An asparagine sits on a strand of ribosomal protein S6 from Triparma, offering hydrogen bonds from both its side chain and its backbone. Beside it, the strand and a neighboring helix form a largely nonpolar patch bordered by arginines. This is the target site for a 65-residue minibinder with two helices.

Target sequence: MPLFSLLMTVKSPTPSSTLAPFIRTLAKTIVGDGGVVRTVENLGVRRLPMRTKARFADREGNRYFDDARLVNIRFDTNPATLLELQRIVKLEEVVIKQTVTKEKDKSRLGNVKKMKQNMFYDHHKHGQH

Starting binder sequence: SEQLRQDFLNLAATIRARFERTERLVEKYLAEGKREKIVEVIEEHLDNLEREWQEQERLRREAAQ

In silico complex, binder last:
């Protein structure tokens, strides 16, 4: 079962009374389908690199944001459940943006990367002497 | 206002250490096949995050005064 990271940018005024139940819903969805939640990271409120238009306006009509709360979930699940999680996140009004990264492929690519780096170091076969 | 900023940064550093501990504990129970323990660990972790979000809301409100 592959390991994923789901990074979300959440509207910074979002109260904990909204944010916490949403995160618990994601965790319950993962666990309910036989997955594992490894951790949840509160990365704090941070400036966004560009002013970002949210999919939904907030209650004051604001749709553009210069900062956001970053929340990351690390978890193991199957691809079908991942699609369900992305659907849930896309419908959540407080989420500006989400990014999914597959972590298990990075670990395997690290081992293959060592082999590929050795192949690249054979450059002197083409130019030395 | 600078003291409140430093208090917020110190809280964030403490929170990061807890995330690492939670992940190690989940890995341990996963290897042991103790899925109910994993659920308990994550529920407690989420309880702690909710309290931390509430505290961050309070600190931001104070800094705005």
């Amino acid at each position: 079962m592959p390991l994923f990271s789901l990074l979300m940018t959440v509207k910074s005024p979002t109260p904990s009374s909204t944010l916490a139940p949403f995160i618990r819903t994601l965790a319950k969805t993962i666990v309910g389908d036989g997955g594992v939640v490894r951790t949840v990271e509160n990365l704090g409120v941070r400036r966004l690199p560009m002013r970002t238009k949210a999919r939904f306006a907030d209650r004051e009509g604001n749709r553009y944001f210069d900062d956001a709360r970053l929340v990351n979930i690390r978890f193991d699940t199957n691809p079908a459940t991942l699609l369900e999680l992305q659907r849930i996140v896309k419908l959540e009004e407080v989420v500006i943006k989400q990014t999914v990264t597959k972590e298990k492929d990075k670990s395997r690519l690290g081992n293959v990367k060592k082999m590929k780096q050795n192949m690249f170091y054979d450059h002197h076969k083409h130019g030395q002497h | 206002s600078e003291q409140l900023r430093q208090d917020f940064l110190n809280l964030a550093a403490t929170i990061r250490a807890r995330f690492e501990r939670t992940e190690r504990l989940v890995e341990k129970y996963l290897a042991e096949g103790k899925r109910e323990k994993i659920v308990e660990v994550i529920e407690e972790h989420l309880d702690n995050l909710e309290r931390e979000w509430q505290e961050q809301e309070r600190l931001r409100r104070e800094a705005a005064q």

All the structures and changes in binding described here come from calculation, not from experiment.

The asparagine is the target's Asn42, which the binder's second helix meets with Trp53 and Gln56. On the same helix, Leu46 lies against target Arg24 and Val40, while the first helix follows the target strand from Arg38 to Asn42. Each candidate is built from and compared with the reference, the best design so far, which at first is the starting binder.

Leu46→Val + Trp53→Val is predicted to be damaging. Binder Val46 keeps target Arg24 and picks up Ala20, but no longer reaches Val40. Binder Val53 touches target Ser16 and Arg69, giving up the tryptophan's packing against Leu19 and Ala20 and its hydrogen bond to Asn42. The short valines probably leave the patch underfilled, though their shares of the loss cannot be separated.

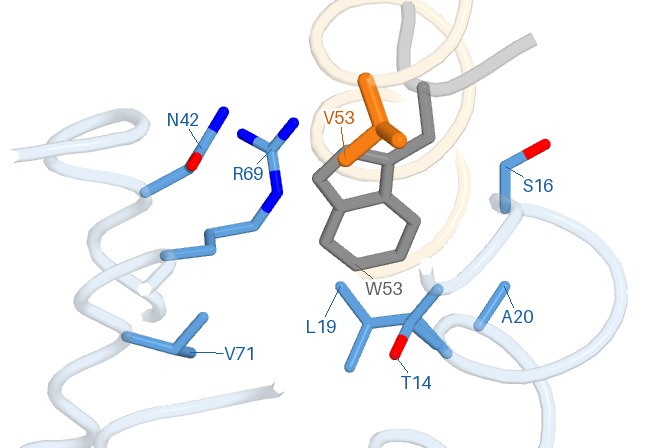
Binder Trp53→Val near target Leu19, Ala20 and Asn42, with the old side chain in gray, the new one in orange and target residues in blue. Here and below, any dashes link polar atoms that lie close in one sampled model; only those that persist from model to model count as bonds in the text.

Val26→Trp + Arg60→His gives a large predicted loss. In the reference, binder Val26 rests against target Arg38, and binder Arg60 hydrogen-bonds to the backbone of target Ser12. The candidate cannot be placed reliably, so its contacts are unknown. Tryptophan may be too bulky for the space that valine occupies.

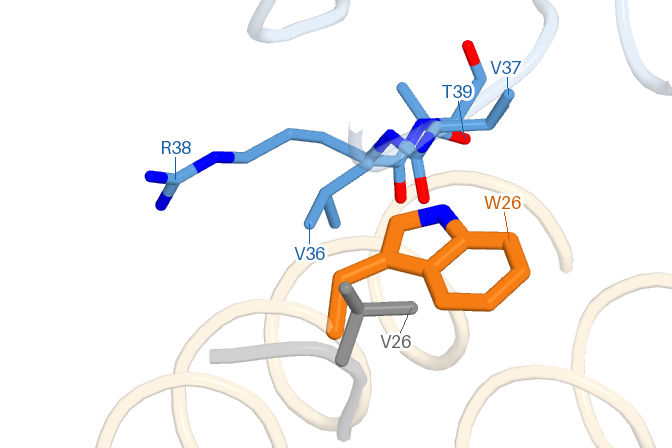
Binder Val26→Trp, overlaid on the reference pose, near target Val37, Arg38 and Thr39.

Thr22→Asp + Leu46→Tyr is strongly disfavored by the calculation. Binder Thr22 ordinarily lies against target Thr39, and binder Leu46 against target Arg24 and Val40, but no dependable complex emerges after the swaps. Burying a charge at the first position or forcing a ring into the second could each be costly.

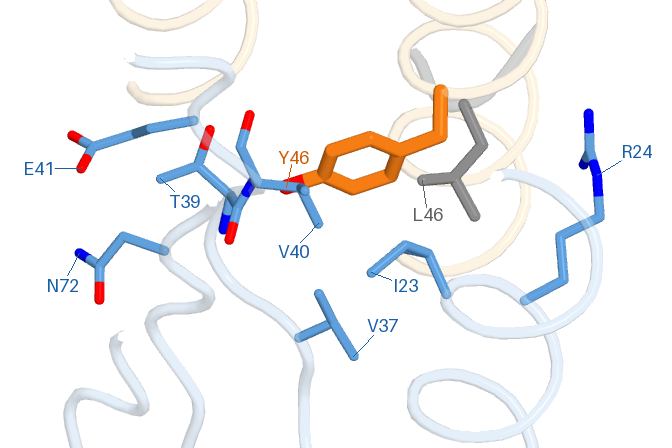
Binder Leu46→Tyr, overlaid on the reference pose, near target Ile23, Arg24 and Val40.

Gln56→Asn + Arg60→Met brings a predicted loss. Asparagine is one carbon shorter than glutamine, and binder position 56 loses its hydrogen bonds to target Asn42 and Arg69. The methionine drops the bond to target Ser12 and finds no lasting partner. A new contact between binder Trp53 and target Ser16 apparently offers too little in return.

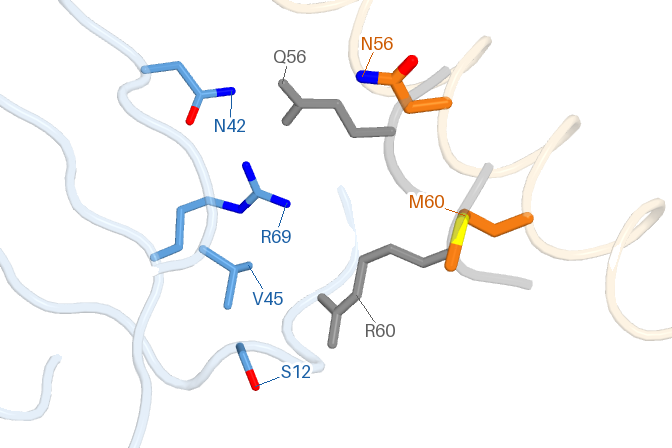
Binder Gln56→Asn + Arg60→Met with target Ser12, Asn42, Val45 and Arg69.

Glu23→Lys + Gln56→Gly is predicted to be advantageous, and both swaps enter the reference. Binder Lys23 stays against target Thr39 but loses the glutamate's contact with Arg38 and salt bridge to Arg74, while glycine gives up the bonds to target Asn42 and Arg69. The binder also shifts, bringing its Phe19 onto target Thr39, its Leu30 onto target Arg38 and its Arg35 to the backbone of target Val31. The new seating may outweigh the lost bonds, but the contacts do not clearly explain the gain.

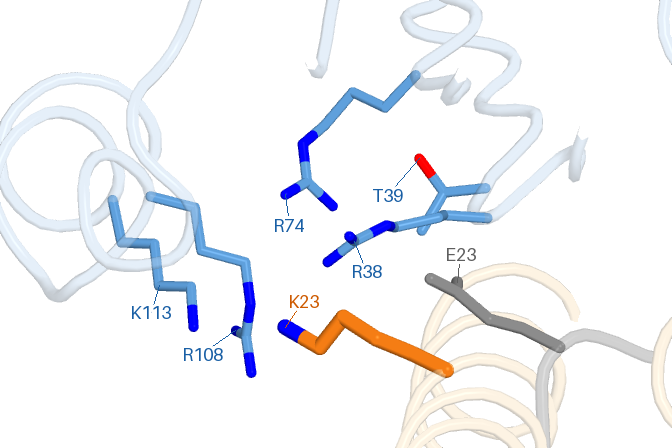
Binder Glu23→Lys with target Arg38, Thr39 and Arg74.

Phe19→Glu + Leu49→Gln is predicted to be tolerated, with no gain to carry forward. Binder Phe19 covers target Thr39, Val40 and Glu41, whereas glutamate bonds to the backbone of target Asn42 and sits near the like charge of Glu41. Binder position 49 trades packing against target Val40 for a bond to its backbone. Along this strand, hydrogen bonds seem able to stand in for nonpolar contact.

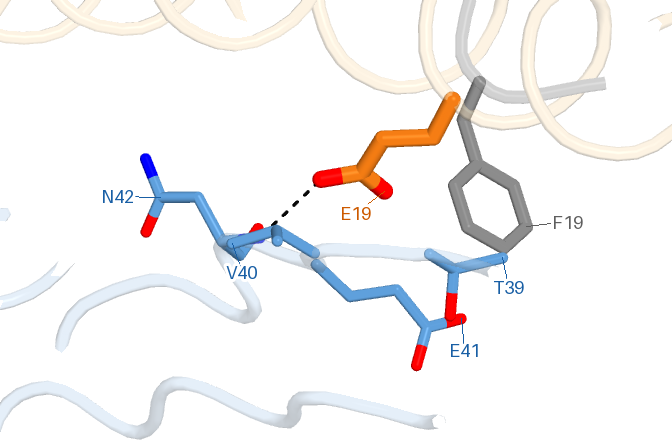
Binder Phe19→Glu with target Thr39, Val40, Glu41 and Asn42.

The calculation disfavors Arg5→Phe + Arg35→Tyr. Binder position 5 has no stable contact in either form. At binder position 35, tyrosine keeps only the packing against target Val36, losing Gly34 and the backbone bonds to Val31 and Gly35. Those losses need not be the cause, since a swap away from the interface can also affect the binder's own helices.

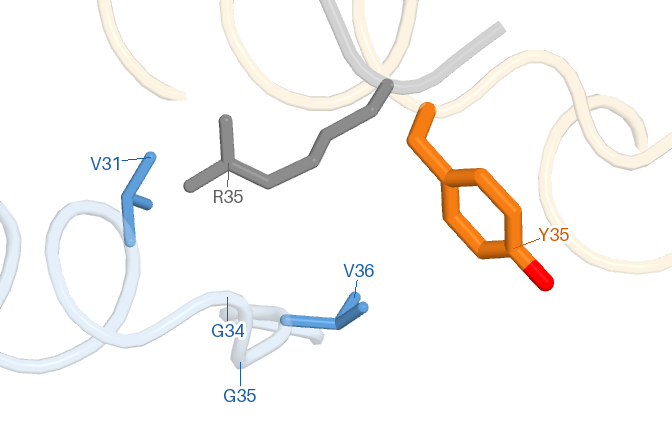
Binder Arg35→Tyr with target Val31, Gly34, Gly35 and Val36.

Leu30→Arg + Asp47→Gln is predicted to be severely damaging. Where binder Leu30 lies against target Arg38, the swap puts two positive charges together. Binder Gln47 only grazes target Arg24, with which the aspartate forms a salt bridge, and the binder moves. Both swaps plausibly work against the positive border of the site.

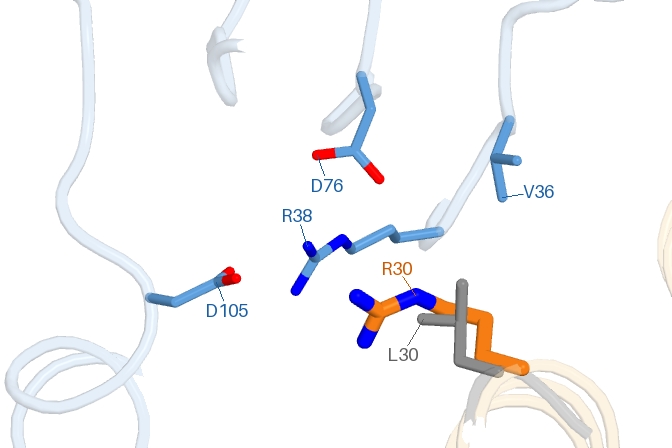
Binder Leu30→Arg with target Val36, Arg38 and Asp76.

Leu46→Lys + Glu50→Phe produces a large predicted loss. In the reference, both binder residues engage target Arg24, the leucine by packing and the glutamate by a salt bridge. The candidate has no trustworthy placement, but adding a positive charge beside that arginine while removing a negative one is a likely difficulty.

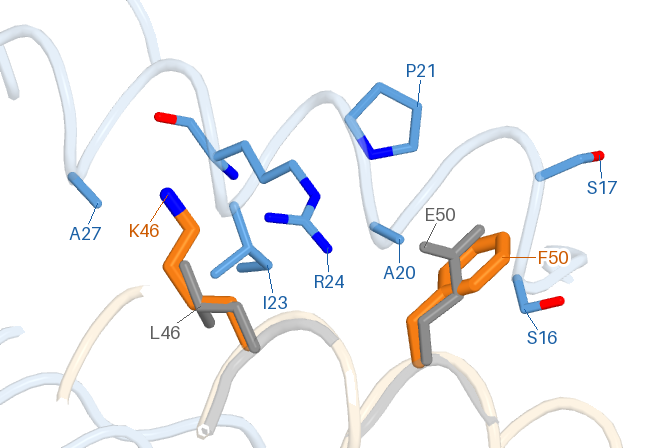
Binder Leu46→Lys + Glu50→Phe, overlaid on the reference pose, near target Ala20, Ile23 and Arg24.

Arg35→Leu + Leu46→Val is heavily disfavored by the calculation. No convincing arrangement is found. Leucine's side chain cannot make the bonds of binder Arg35 to target Val31 and Gly35, and valine at binder position 46 may again fall short of target Val40.

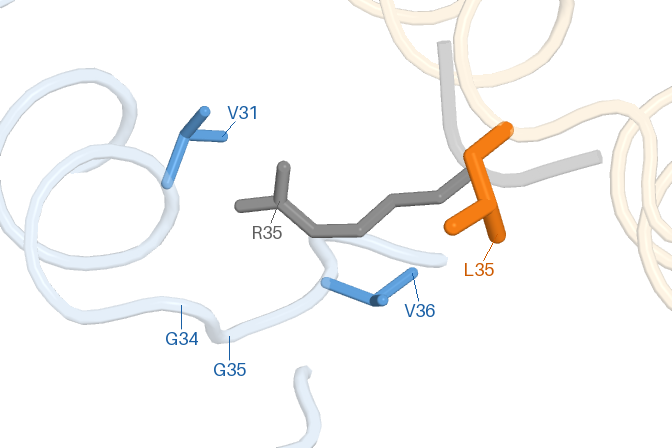
Binder Arg35→Leu, overlaid on the reference pose, near target Val31, Gly34 and Gly35.

For Glu27→Leu + Leu46→Phe, the predicted loss is large. Binder Glu27 has no persistent contact in this reference, and the candidate's position on the target is uncertain. Suspicion falls on binder position 46, where smaller, charged and aromatic replacements have all accompanied losses. Leucine may fit target Arg24 and Val40 especially well, though it is never swapped alone.

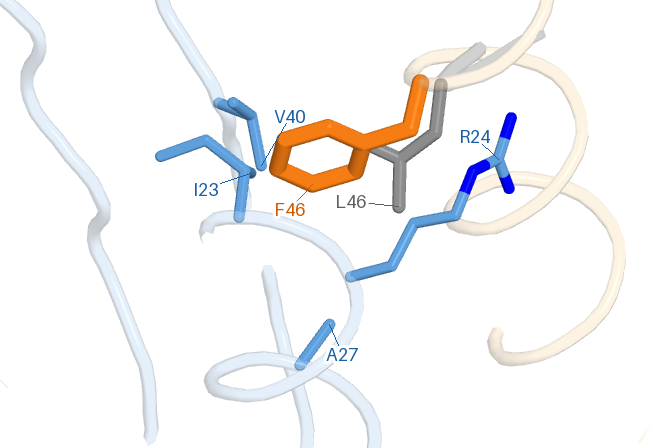
Binder Leu46→Phe, overlaid on the reference pose, near target Ile23, Arg24, Ala27 and Val40.

Leu30→Ile + Arg60→Lys comes out neutral in the calculation, so the reference stands. Isoleucine lies against target Arg38 as leucine does. Binder Arg60 has no lasting contact in this reference, and lysine comes near the like charge of target Arg69 without evident cost. Both swaps preserve the side chain's character, which probably explains the result.

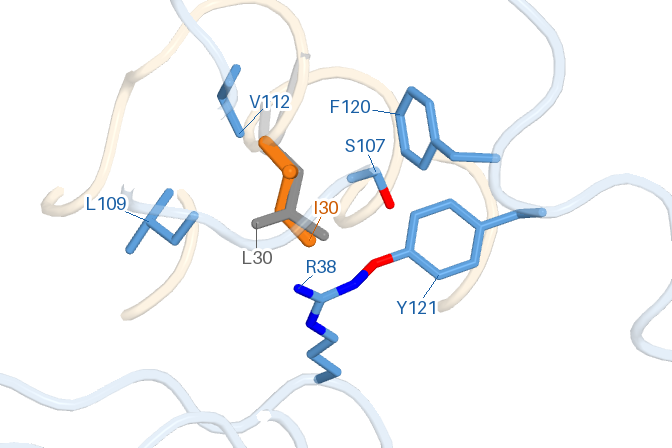
Binder Leu30→Ile near target Arg38, Leu109 and Val112, with the reference binder overlaid on the new pose.

Trp53→Phe + Gly56→Gln yields a predicted gain and becomes the reference. Binder Phe53 keeps the tryptophan's contacts with target Ser16, Leu19, Ala20 and Asn42, and adds Ile23 and Arg69. The restored binder Gln56 bonds again to target Asn42 and Arg69, and glutamine generally supports a helix better than glycine.

Nearby, binder Leu49 moves from target Val40 to Ile23 and Asn42, and binder Glu52 gains a bond to that asparagine. Binder Glu50 loses its salt bridge to target Arg24, and binder Glu57 its bond to the side chain of target Ser16. A closer fit around the asparagine may account for the gain, but neither swap can take sole credit.

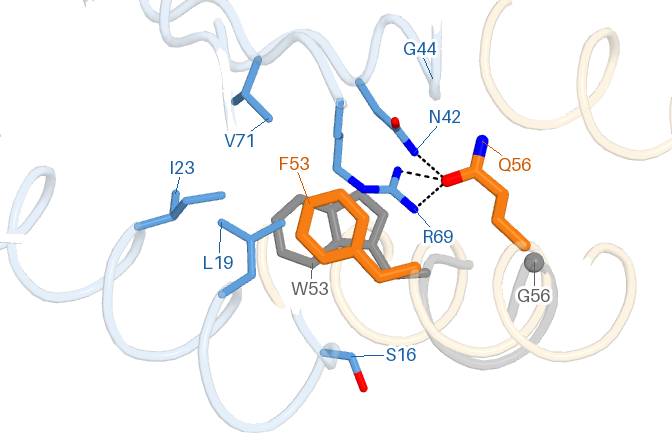
Binder Trp53→Phe + Gly56→Gln with target Leu19, Ile23, Asn42 and Arg69.

Phe19→Tyr + Glu57→Lys is predicted to be highly damaging. The tyrosine keeps target Glu41 and bonds to the backbone of Asn42, but leaves Thr39 and Val40. Binder Glu57 sits against target Pro15 and Ser16 and bonds to the latter's backbone, whereas lysine merely brushes target Pro13. Acidic side chains suit the free backbone NH groups at the start of a helix, so reversing the charge here may be costly.

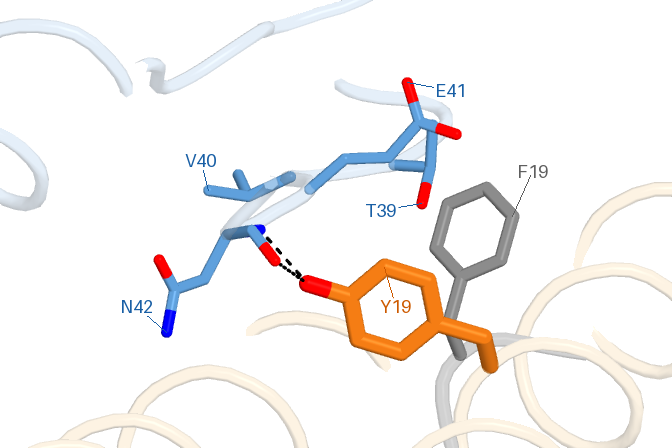
Binder Phe19→Tyr with target Thr39, Val40, Glu41 and Asn42.

The calculation strongly disfavors Glu43→Lys + Arg60→Asn. Binder position 43 loses its faint contact with target Arg24. Binder position 60, which in this reference rests on target Val45, instead bonds to target Asn42 and touches Gly44. These new contacts belong to a different placement of the whole binder, so they cannot be read as additions to the old interface.

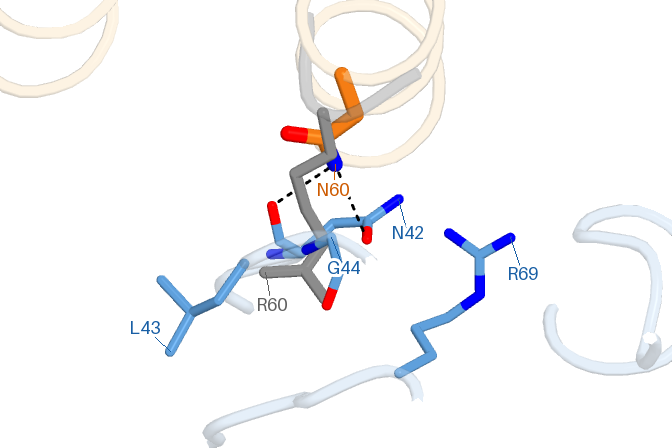
Binder Arg60→Asn near target Asn42, Gly44 and Arg69, with the reference binder overlaid on the new pose.

Phe53→Met + Gln54→His is predicted to be tolerated and is not carried forward. Methionine retains target Ser16, Leu19, Ala20 and Arg69, though not Ile23 or Asn42, and binder position 54 only skims target Ser16 either way. A long, flexible nonpolar chain seems able to do much of the ring's job.

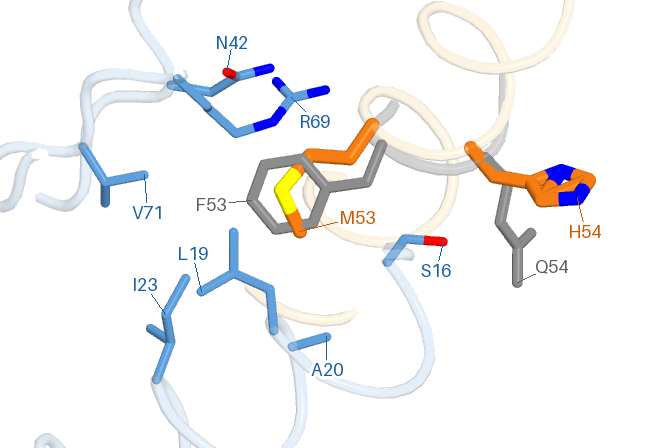
Binder Phe53→Met + Gln54→His with target Ser16, Leu19, Ala20 and Arg69.

Phe19→Val + Glu57→Tyr leads to a large predicted loss. The modelled complex is too uncertain to read. Valine offers less surface than binder Phe19 to target Thr39 through Glu41, and tyrosine removes the acidic group that meets the backbone of target Ser16. Either could contribute.

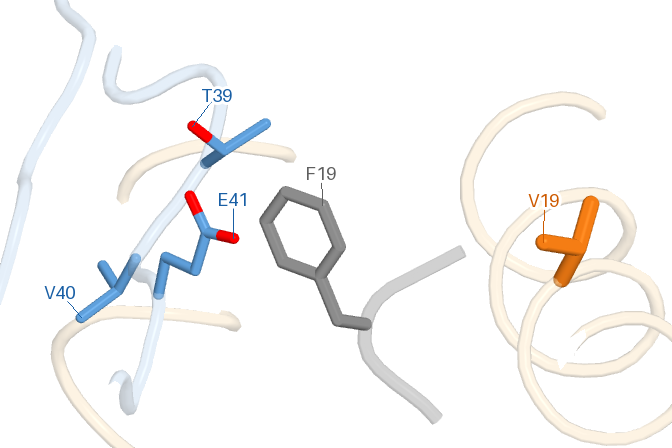
Binder Phe19→Val, overlaid on the reference pose, near target Thr39, Val40 and Glu41.

Val26→Phe + Arg35→Ala is predicted to be very damaging. The candidate settles into no reliable position. Alanine cannot reproduce the arginine's bonds to target Val31 and Gly35, but the echo of Val26→Trp suggests that a ring crowded against target Arg38 may be the trouble.

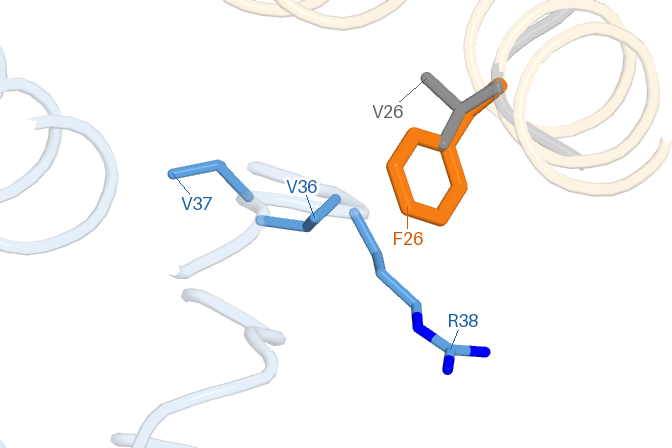
Binder Val26→Phe, overlaid on the reference pose, near target Val36, Val37 and Arg38.

Arg35→Pro + Ala64→Glu leaves predicted binding about the same, and the reference is kept. Proline loses the arginine's contacts with target Val31, Gly34 and Gly35, while binder position 64 has no regular partner before or after. The bonds of binder Arg35 thus appear dispensable, a caution against blaming earlier losses on their removal.

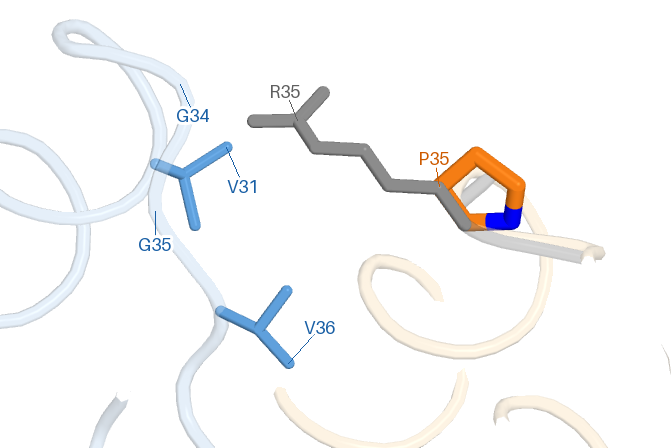
Binder Arg35→Pro with target Val31, Gly34, Gly35 and Val36.

The best design overall is the starting binder with Glu23→Lys + Trp53→Phe, position 56 having returned to glutamine. The calculation favors it by a wide margin over the start and models its interface with confidence.

Final binder sequence: SEQLRQDFLNLAATIRARFERTKRLVEKYLAEGKREKIVEVIEEHLDNLEREFQEQERLRREAAQ

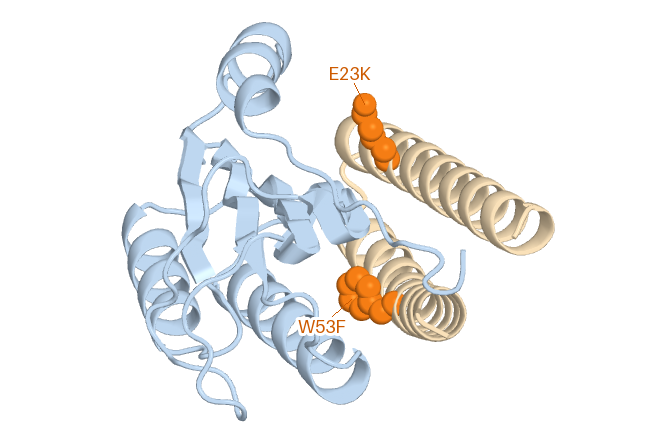
The whole final complex, with the target in pale blue, the binder in pale orange and the side chains from Glu23→Lys + Trp53→Phe as orange spheres.

Against this target, the predictions favor a nonpolar center on the binder's second helix. That means leucine at position 46 against target Arg24 and Val40, and a sizable hydrophobic residue at 53, phenylalanine or methionine, over target Leu19 and Ala20. Around it they favor polar partners: binder Gln56 for target Asn42 and Arg69, binder Asp47 for target Arg24, and binder Glu57 for the backbone of target Ser16. On the first helix, they favor a compact valine at 26 and leucine or isoleucine at 30 beside target Arg38, with lysine at 23 against target Thr39. Binder positions 19 and 49 can together trade packing for backbone hydrogen bonds, and 35 need not be arginine.

The choices to avoid in the binder, by the same predictions, are aromatic rings at 26 or 46, valine at 19, 46 or 53, and positive charge at 30, 43, 46 or 57. Because the swaps come in pairs, each of these preferences remains an inference.